# Antibody Fv variants against an AtuA-like ferredoxin-fold domain-containing protein

Target, an AtuA-like ferredoxin-fold domain-containing protein: MSDVLLCDYAHARAGDKGNILSVAVFAYDPEHYAWLARELTVERVAGCLAHRRIGTVRRFELPNLSGLNFVVENALEGGVNASPGIDRHGKSLSYALLDLRLPAPS

Starting Fv, numbered sequentially along each chain: VH: EVQLLESGGDLIQPGGSLRLSCAASGVTLSDYAMSWVRQAPGKGLEWVSIILLGGNAKYADSVKGRFTISRDNSKNTLYLQMHSLRAEDTAVYYCARTGEGNTLDVWGKGTTVTVSS VL: DIVMTQSPSFLSASVGDRVTITCRASQGIQNLLAWYQQKPGKAPKLLIQAASTLQSGVPSRFSGSGSGTEFTLTISSLQPEDFATYYCQQGYKVRLTFGQGTKVEIK

Computed backbone of the complex, before any changes:
Amino acid sequence: MSDVLLCDYAHARAGDKGNILSVAVFAYDPEHYAWLARELTVERVAGCLAHRRIGTVRRFELPNLSGLNFVVENALEGGVNASPGIDRHGKSLSYALLDLRLPAPS
Amino acid sequence: EVQLLESGGDLIQPGGSLRLSCAASGVTLSDYAMSWVRQAPGKGLEWVSIILLGGNAKYADSVKGRFTISRDNSKNTLYLQMHSLRAEDTAVYYCARTGEGNTLDVWGKGTTVTVSS
Amino acid sequence: DIVMTQSPSFLSASVGDRVTITCRASQGIQNLLAWYQQKPGKAPKLLIQAASTLQSGVPSRFSGSGSGTEFTLTISSLQPEDFATYYCQQGYKVRLTFGQGTKVEIK
């Protein structure tokens, strides 16, 4: 199997402040941090969230915690296709990321 | 406002099959990871299965290969398909919404499965 | 799987007593521990997430602490409605596991 599920290699936490959503992802094993940083790109995260009409996604590295923090700006809020009462606070987004399939670590 | 209501529990013989349903209101199930948890009579809580937002699932070892979690987004309903039922599967089955930190923040009332000859 | 062990399995206490229940994880789980209360015939109710964060509507006499492998739930002044079974649960991995439960009876 060339692909693996992110949830088998990392856990994720979501939070929000106003219209800014954050999702932090931490590798269970520090040996996998380099793989995580290589594979879990801004492009892959933005693609995972494209249906929510999000704004800019930025990534910050937390190597001492084997983690990555994604900051998602909600600059395009109010789209008619957004779910009413949807968790714009980003808490469900951690489970969307955990369901990503990534190339297996070498 | 968020409500989960399980159904489909029954008395069944060993080796039989059942499908449990969990109807949701006040929440869109496809926005959340969802779990099944069971509790045998007089016993503690046992996690059974989770389905993630993209449809990938994980199972407790005691049910793997026999149970299948799924959902139908058009009906806002979670399912647990159970095959090859055993006496040890006798329990109240709860569906639950999986919230932040993998906590179970909303629970249904449960549905009872009894596996007995 | 991560094994969660609660202590004690059973306790009996008087109204007004301070009650402490412990939960030990077989490996580090950071602060990703939840506590649940279950009354007879009812579904469990989430009390505490992230080891110490009290859920809305939960009385302030409930508190949680701990990180890593050892955690506690404290009821500062036990009330008659606190008769229940309490469970800890790790959320560190998506394969959740629960402690075996602690039954609290009021004398």

All structures and binding outcomes here are computed, and none was tested by experiment.

## Step 1: heavy D31Y

Heavy D31Y left predicted binding essentially unchanged, so the starting design remained the parent sequence, the best design to date. In CDR-H1, Tyr31 kept the aspartate's contact with target Ile86 and added a backbone hydrogen bond to target Ser92, which needs no aromatic ring.

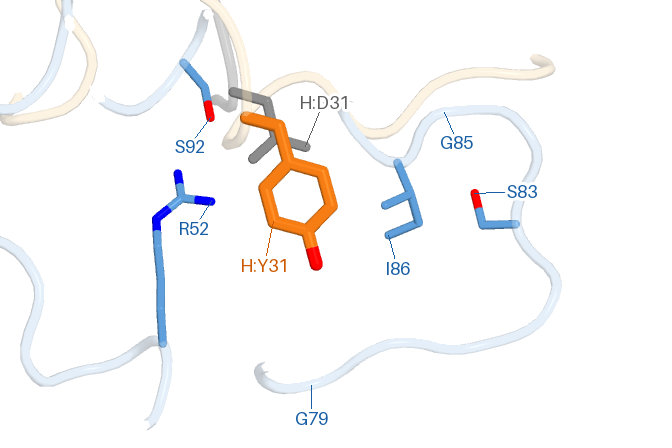
Heavy D31Y near target Ile86 and Ser92, with the old side chain gray, the new one orange and target residues blue. Only one of the repeated predictions is pictured each time, with dashes for its possible hydrogen bonds; the discussion ignores those that don't recur across predictions.

## Step 2: heavy G54R

With heavy G54R the modelled interface improved, and the change was carried forward. Gly54 in CDR-H2 had offered only a backbone hydrogen bond to target Asp99. Arg54 kept it, lay against Asp99 and hydrogen-bonded to the backbone of target Ala96. A long, positive donor plausibly suits this acidic helix end, enough to outweigh the lost contact between heavy Leu52 and target Cys7.

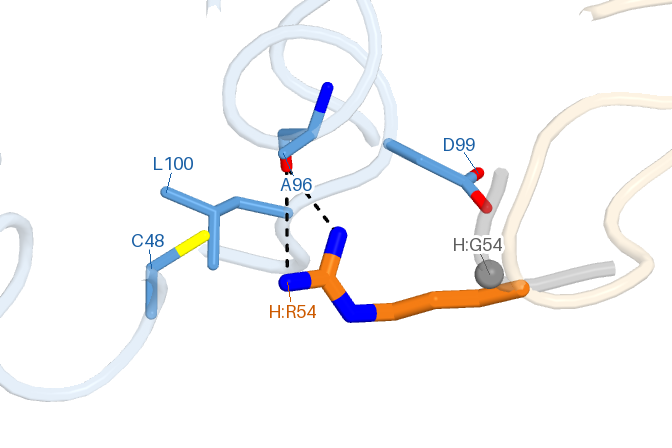
Heavy G54R with target Ala96, Asp99 and Leu100.

## Step 3: heavy G55N/T98I, light Y92T

Heavy G55N/T98I with light Y92T gave a predicted loss and was discarded. Heavy Asn55 gained a backbone hydrogen bond to target Asp99, and heavy Ile98 met target Tyr95 as threonine had. In CDR-L3, Thr92 kept its backbone bond to target Tyr28 but lost the tyrosine's packing against it. That lost aromatic contact is a possible cause, although no change was isolated.

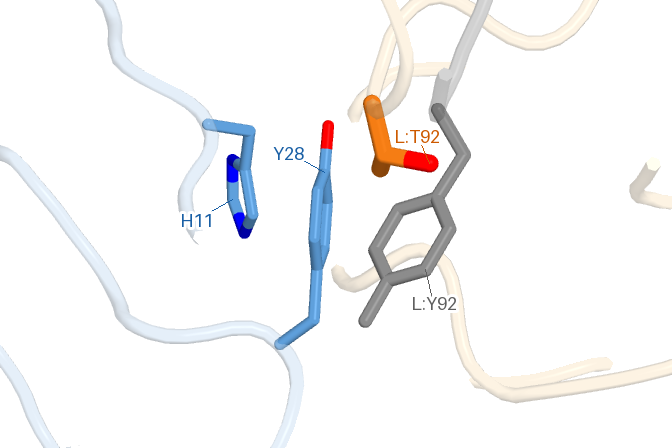
Light Y92T with target His11 and Tyr28.

## Step 4: heavy Y32W/L52F/E100D

Predicted binding was stronger with heavy Y32W/L52F/E100D, which became the parent sequence. Heavy Tyr32 had made no steady contact, whereas Trp32 reached target Asp87, Lys91 and Ser92. Heavy Phe52 added target Cys7 and Tyr95 to the leucine's contact with Asp99. In CDR-H3, Glu100 had only grazed the target, but the shorter Asp100 formed a salt bridge with target Arg13 and a hydrogen bond to the Ala14 backbone. Heavy Arg54 also gained a salt bridge with target Asp99. Broader aromatic packing and better charge pairing may both have contributed.

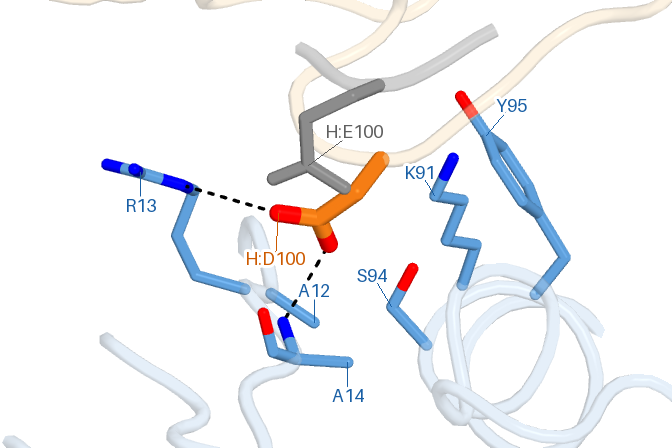
Heavy E100D with target Arg13, Ala14 and Lys91.

## Step 5: heavy G101K, light Q30L

The modelled interface deteriorated sharply with heavy G101K and light Q30L, and both were dropped. Heavy Gly101 and light Gln30 had lightly touched target Arg13 and His11, respectively, and neither replacement held a steady contact. The pose shifted, costing heavy Asp100 its packing with target Arg13 and Ala14, and heavy Asn102 its packing with target Tyr95. Repulsion between the lysine and Arg13 is one possible explanation.

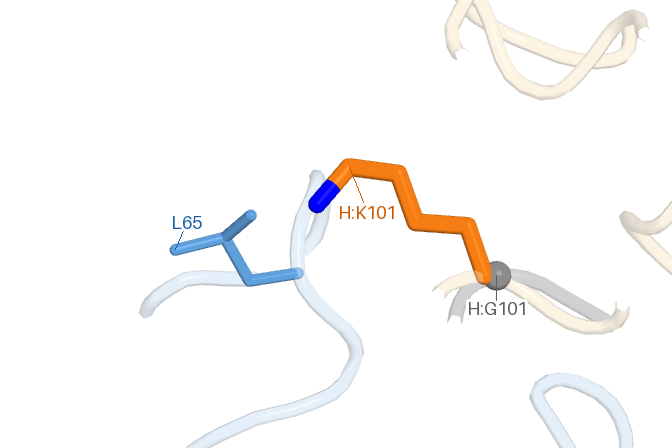
Heavy G101K and target Leu65, with the old binder laid onto the new pose.

## Step 6: heavy D31Y/A33E

Heavy D31Y/A33E caused a large predicted loss and was rejected. The complex could not be modelled reliably, so the new contacts were unknown. Because D31Y had been tolerated in the starting design, suspicion fell on A33E: heavy Ala33 sat against target Tyr95, where a larger, charged group may not fit.

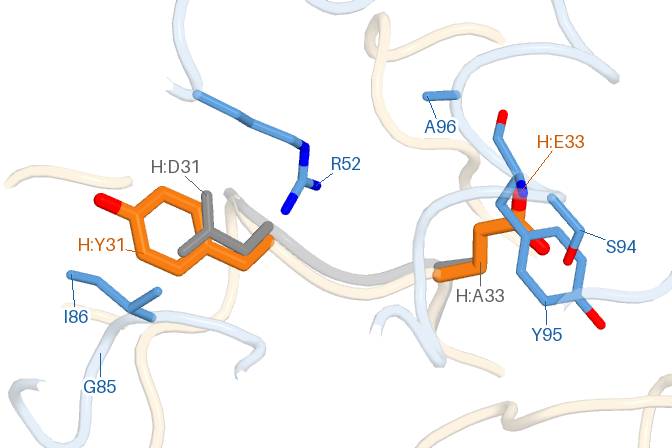
Heavy D31Y/A33E laid onto the earlier pose, near target Arg52, Ile86 and Tyr95.

## Step 7: heavy G101Y

Heavy G101Y made no appreciable difference to predicted binding, and the parent sequence stood. Tyr101 rested against target Arg13 and light Gln30 gained a hydrogen bond to that arginine, but light Leu32 lost contact with it. The exchange apparently balanced out, and it suggested that bulk alone did not explain step 5.

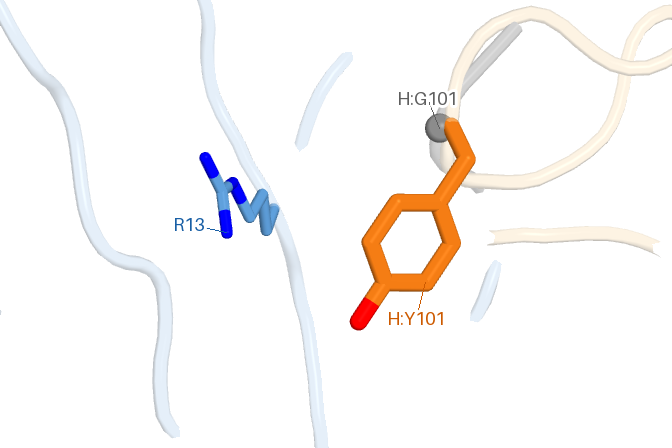
Heavy G101Y with target Arg13.

## Step 8: heavy W32Y/R54A, light N31D

Predicted binding was weaker with heavy W32Y/R54A and light N31D, so none was kept. Heavy Tyr32 reached target Asp87 but no longer Lys91 or Ser92. Heavy Ala54 retained only the backbone bond to target Asp99, giving up the arginine's salt bridge, packing and bond to target Ala96. Light Asp31 turned a marginal contact with target Arg13 into a salt bridge, without rescuing the variant. Given step 2, removal of the arginine probably contributed.

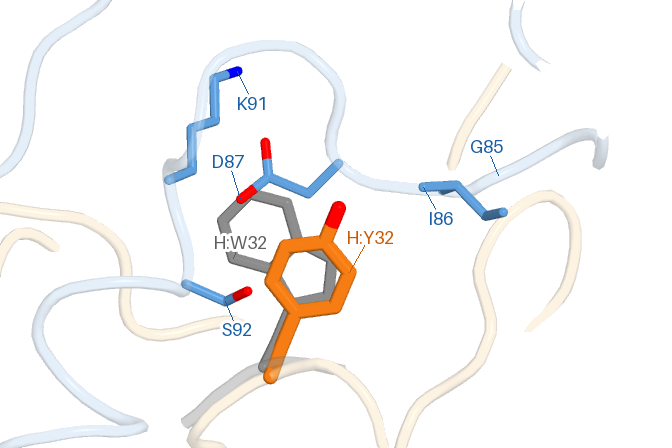
Heavy W32Y with target Asp87, Lys91 and Ser92.

## Step 9: heavy G55Y/D100Y

Heavy G55Y/D100Y led to a steep predicted loss and was set aside. No dependable binding geometry emerged. Tyrosine at heavy 100 removed the charge that had paired with target Arg13, while tyrosine at heavy 55 may have strained CDR-H2 beside target Asp99. Either could have been responsible.

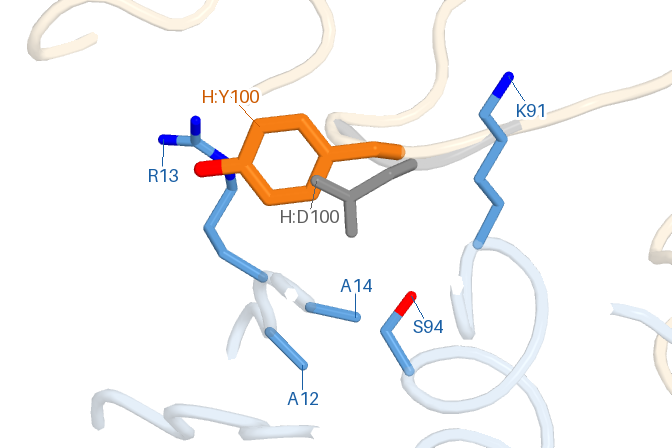
Heavy D100Y laid onto the earlier pose, with target Arg13, Ala14 and Lys91.

## Step 10: heavy T98V/G99A/D100Q

With heavy T98V/G99A/D100Q the modelled interface deteriorated severely, and the parent sequence was retained. The Fv's placement became uncertain. In the parent, heavy Thr98 had lain against target Tyr95 and heavy Gly99 had bonded to it through the backbone. Glutamine preserved polarity at heavy 100 but not charge, so this step, like step 9, was consistent with a preference for an acid opposite target Arg13.

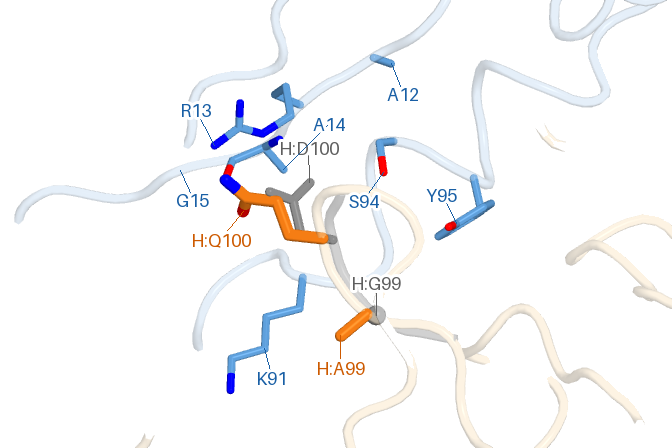
Heavy D100Q and G99A laid onto the earlier pose, with target Arg13, Ala14 and Tyr95.

## Step 11: light L32D/Y92R

Light L32D/Y92R weakened predicted binding and was not adopted. Light Leu32 had rested against target His11 and Arg13, and Asp32 formed a hydrogen bond and a salt bridge with them, respectively. Light Arg92 made backbone bonds to target His11 and Tyr28 but, like Thr92 in step 3, lost the packing with Tyr28. The added polar bonds may not have repaid the loss of nonpolar surface.

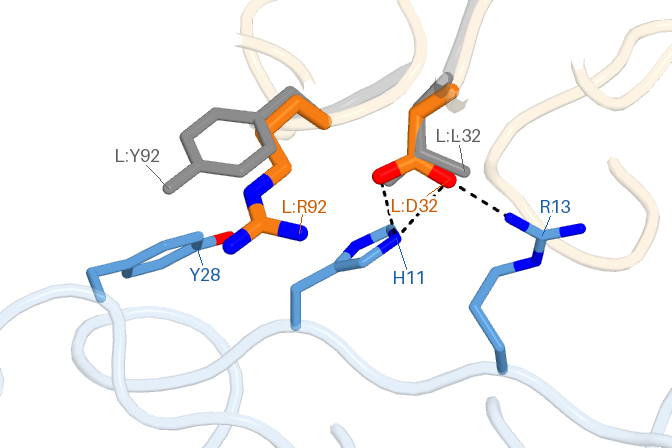
Light Y92R and L32D with target His11, Arg13 and Tyr28.

## Step 12: heavy W32E/I50V/N102T

Predicted binding held about level with heavy W32E/I50V/N102T, leaving the parent sequence in place. Heavy Glu32 lost all the tryptophan's steady contacts, and Val50 lost the isoleucine's slight touch on target Tyr95. Heavy Thr102 kept a hydrogen bond to Tyr95 but not the asparagine's packing or backbone bond. Although heavy Asn56 regained a hydrogen bond to target Asp99, the contacts did not readily explain this tolerance. Heavy Trp32 appeared dispensable in this combination.

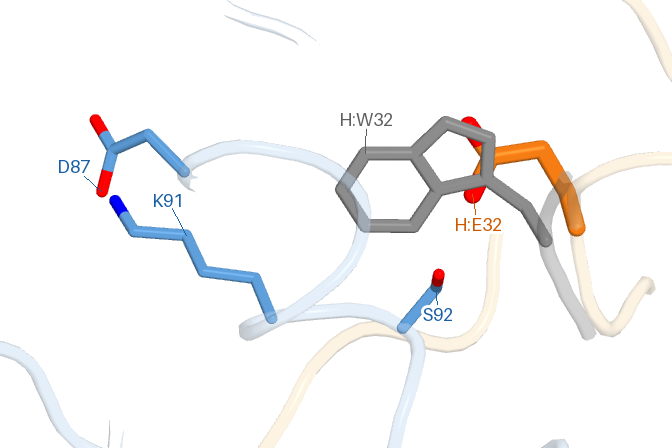
Heavy W32E with target Asp87, Lys91 and Ser92.

## Step 13: heavy D31Y/R54K/G99K

A large predicted loss followed heavy D31Y/R54K/G99K, which was discarded. No trustworthy pose was obtained. Heavy Lys54 kept the positive charge but may not have reproduced arginine's bonding to both target Ala96 and Asp99. Heavy Lys99 may have been repelled by nearby target Lys91. D31Y, tolerated alone earlier, seemed the least likely cause.

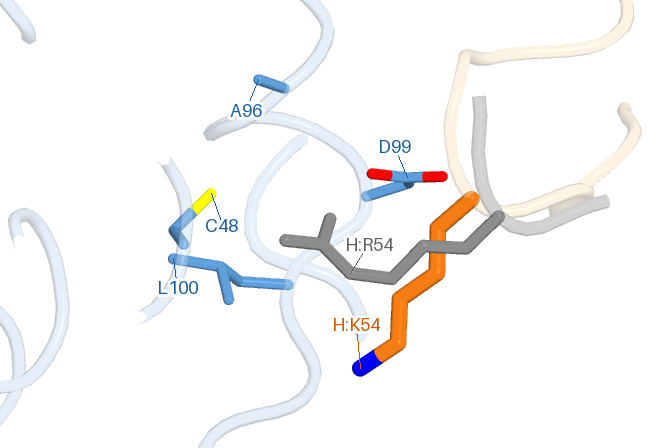
Heavy R54K laid onto the earlier pose, with target Ala96, Asp99 and Leu100.

## Step 14: heavy G99E, light L96T

Heavy G99E with light L96T produced a predicted gain and became the parent sequence. Heavy Glu99 exchanged the glycine's backbone bond to target Tyr95 for contact with target Lys91, where the charges were complementary although no salt bridge was seen. Light 96 made no steady target contact before or after, so any effect there was probably indirect.

Packing also shifted: heavy Ile50 met target Tyr95 and heavy Phe52 reached target Leu98, while heavy Leu53 left Tyr95 and heavy Asn102 lost its backbone bond to it. The contributions of the two changes could not be separated.

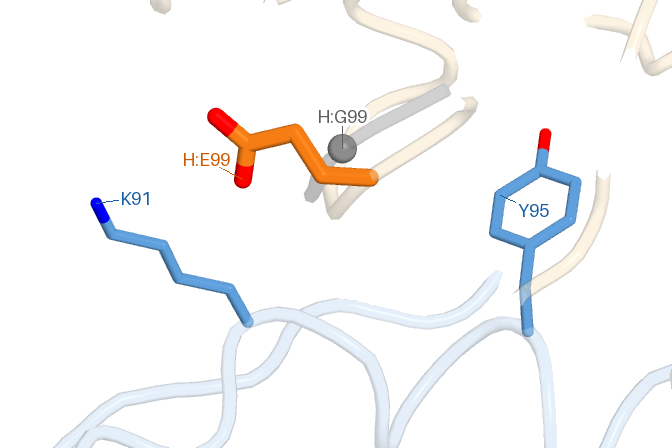
Heavy G99E with target Lys91 and Tyr95.

## Step 15: heavy F52P

Heavy F52P made predicted binding much weaker and was rejected. Phe52 had spanned target Cys7, Tyr95, Leu98 and Asp99, whereas proline only brushed Tyr95 and Asp99. Heavy Arg54, Asn56 and Asn102 also lost interactions. Proline probably both left this largely hydrophobic patch uncovered and distorted CDR-H2.

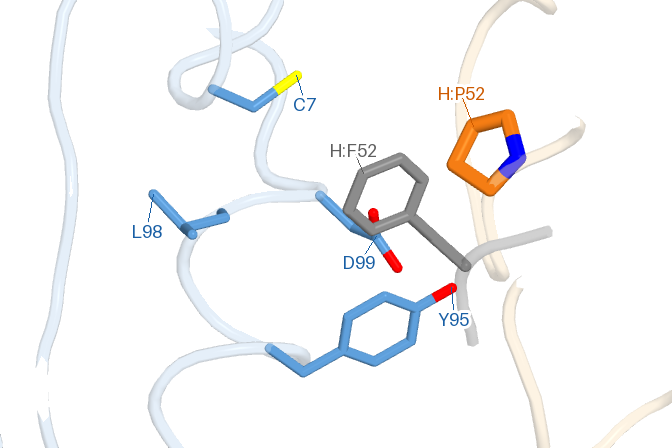
Heavy F52P with target Cys7, Tyr95, Leu98 and Asp99.

## Final design and interface preferences

The best design came from step 14 and carried heavy Y32W/L52F/G54R/G99E/E100D and light L96T. Its interface was modelled with confidence, and its predicted binding was far stronger than that of the starting design.

Final sequence: VH: EVQLLESGGDLIQPGGSLRLSCAASGVTLSDWAMSWVRQAPGKGLEWVSIIFLRGNAKYADSVKGRFTISRDNSKNTLYLQMHSLRAEDTAVYYCARTEDGNTLDVWGKGTTVTVSS VL: DIVMTQSPSFLSASVGDRVTITCRASQGIQNLLAWYQQKPGKAPKLLIQAASTLQSGVPSRFSGSGSGTEFTLTISSLQPEDFATYYCQQGYKVRTTFGQGTKVEIK

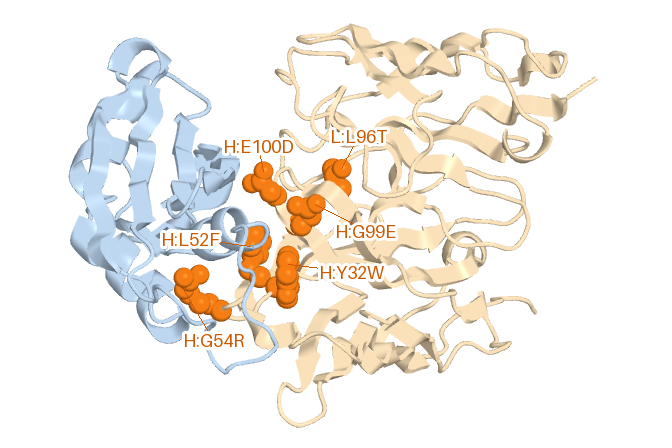
The final complex, with the target pale blue, the binder pale orange and side chains that differ from the start as orange spheres.

The predictions favored close packing around target Tyr95, provided by heavy Ala33, Ile50, Thr98, Asn102 and an aromatic Phe52. Target Asp99 was best served by arginine at heavy 54, with heavy Asn56 bonding alongside and heavy Lys58 pairing with target Asp8. Single changes directly supported only Arg54 and Phe52, so the remaining preferences were inferred from combinations.

Opposite target Arg13 and Lys91, the predictions favored an acidic CDR-H3, with aspartate at heavy 100 and glutamate at heavy 99. Around target His11 and Tyr28, they favored retaining light Leu32 and the aromatic light Tyr92. Heavy 31 and 32 appeared more permissive, and heavy 101 accepted tyrosine.

The predictions disfavored proline at heavy 52 and, less certainly, glutamate at heavy 33, lysine at heavy 99 or 101, and replacement of heavy Arg54 or Asp100. Variants that added salt bridges from the light chain while giving up packing also fared worse in the models.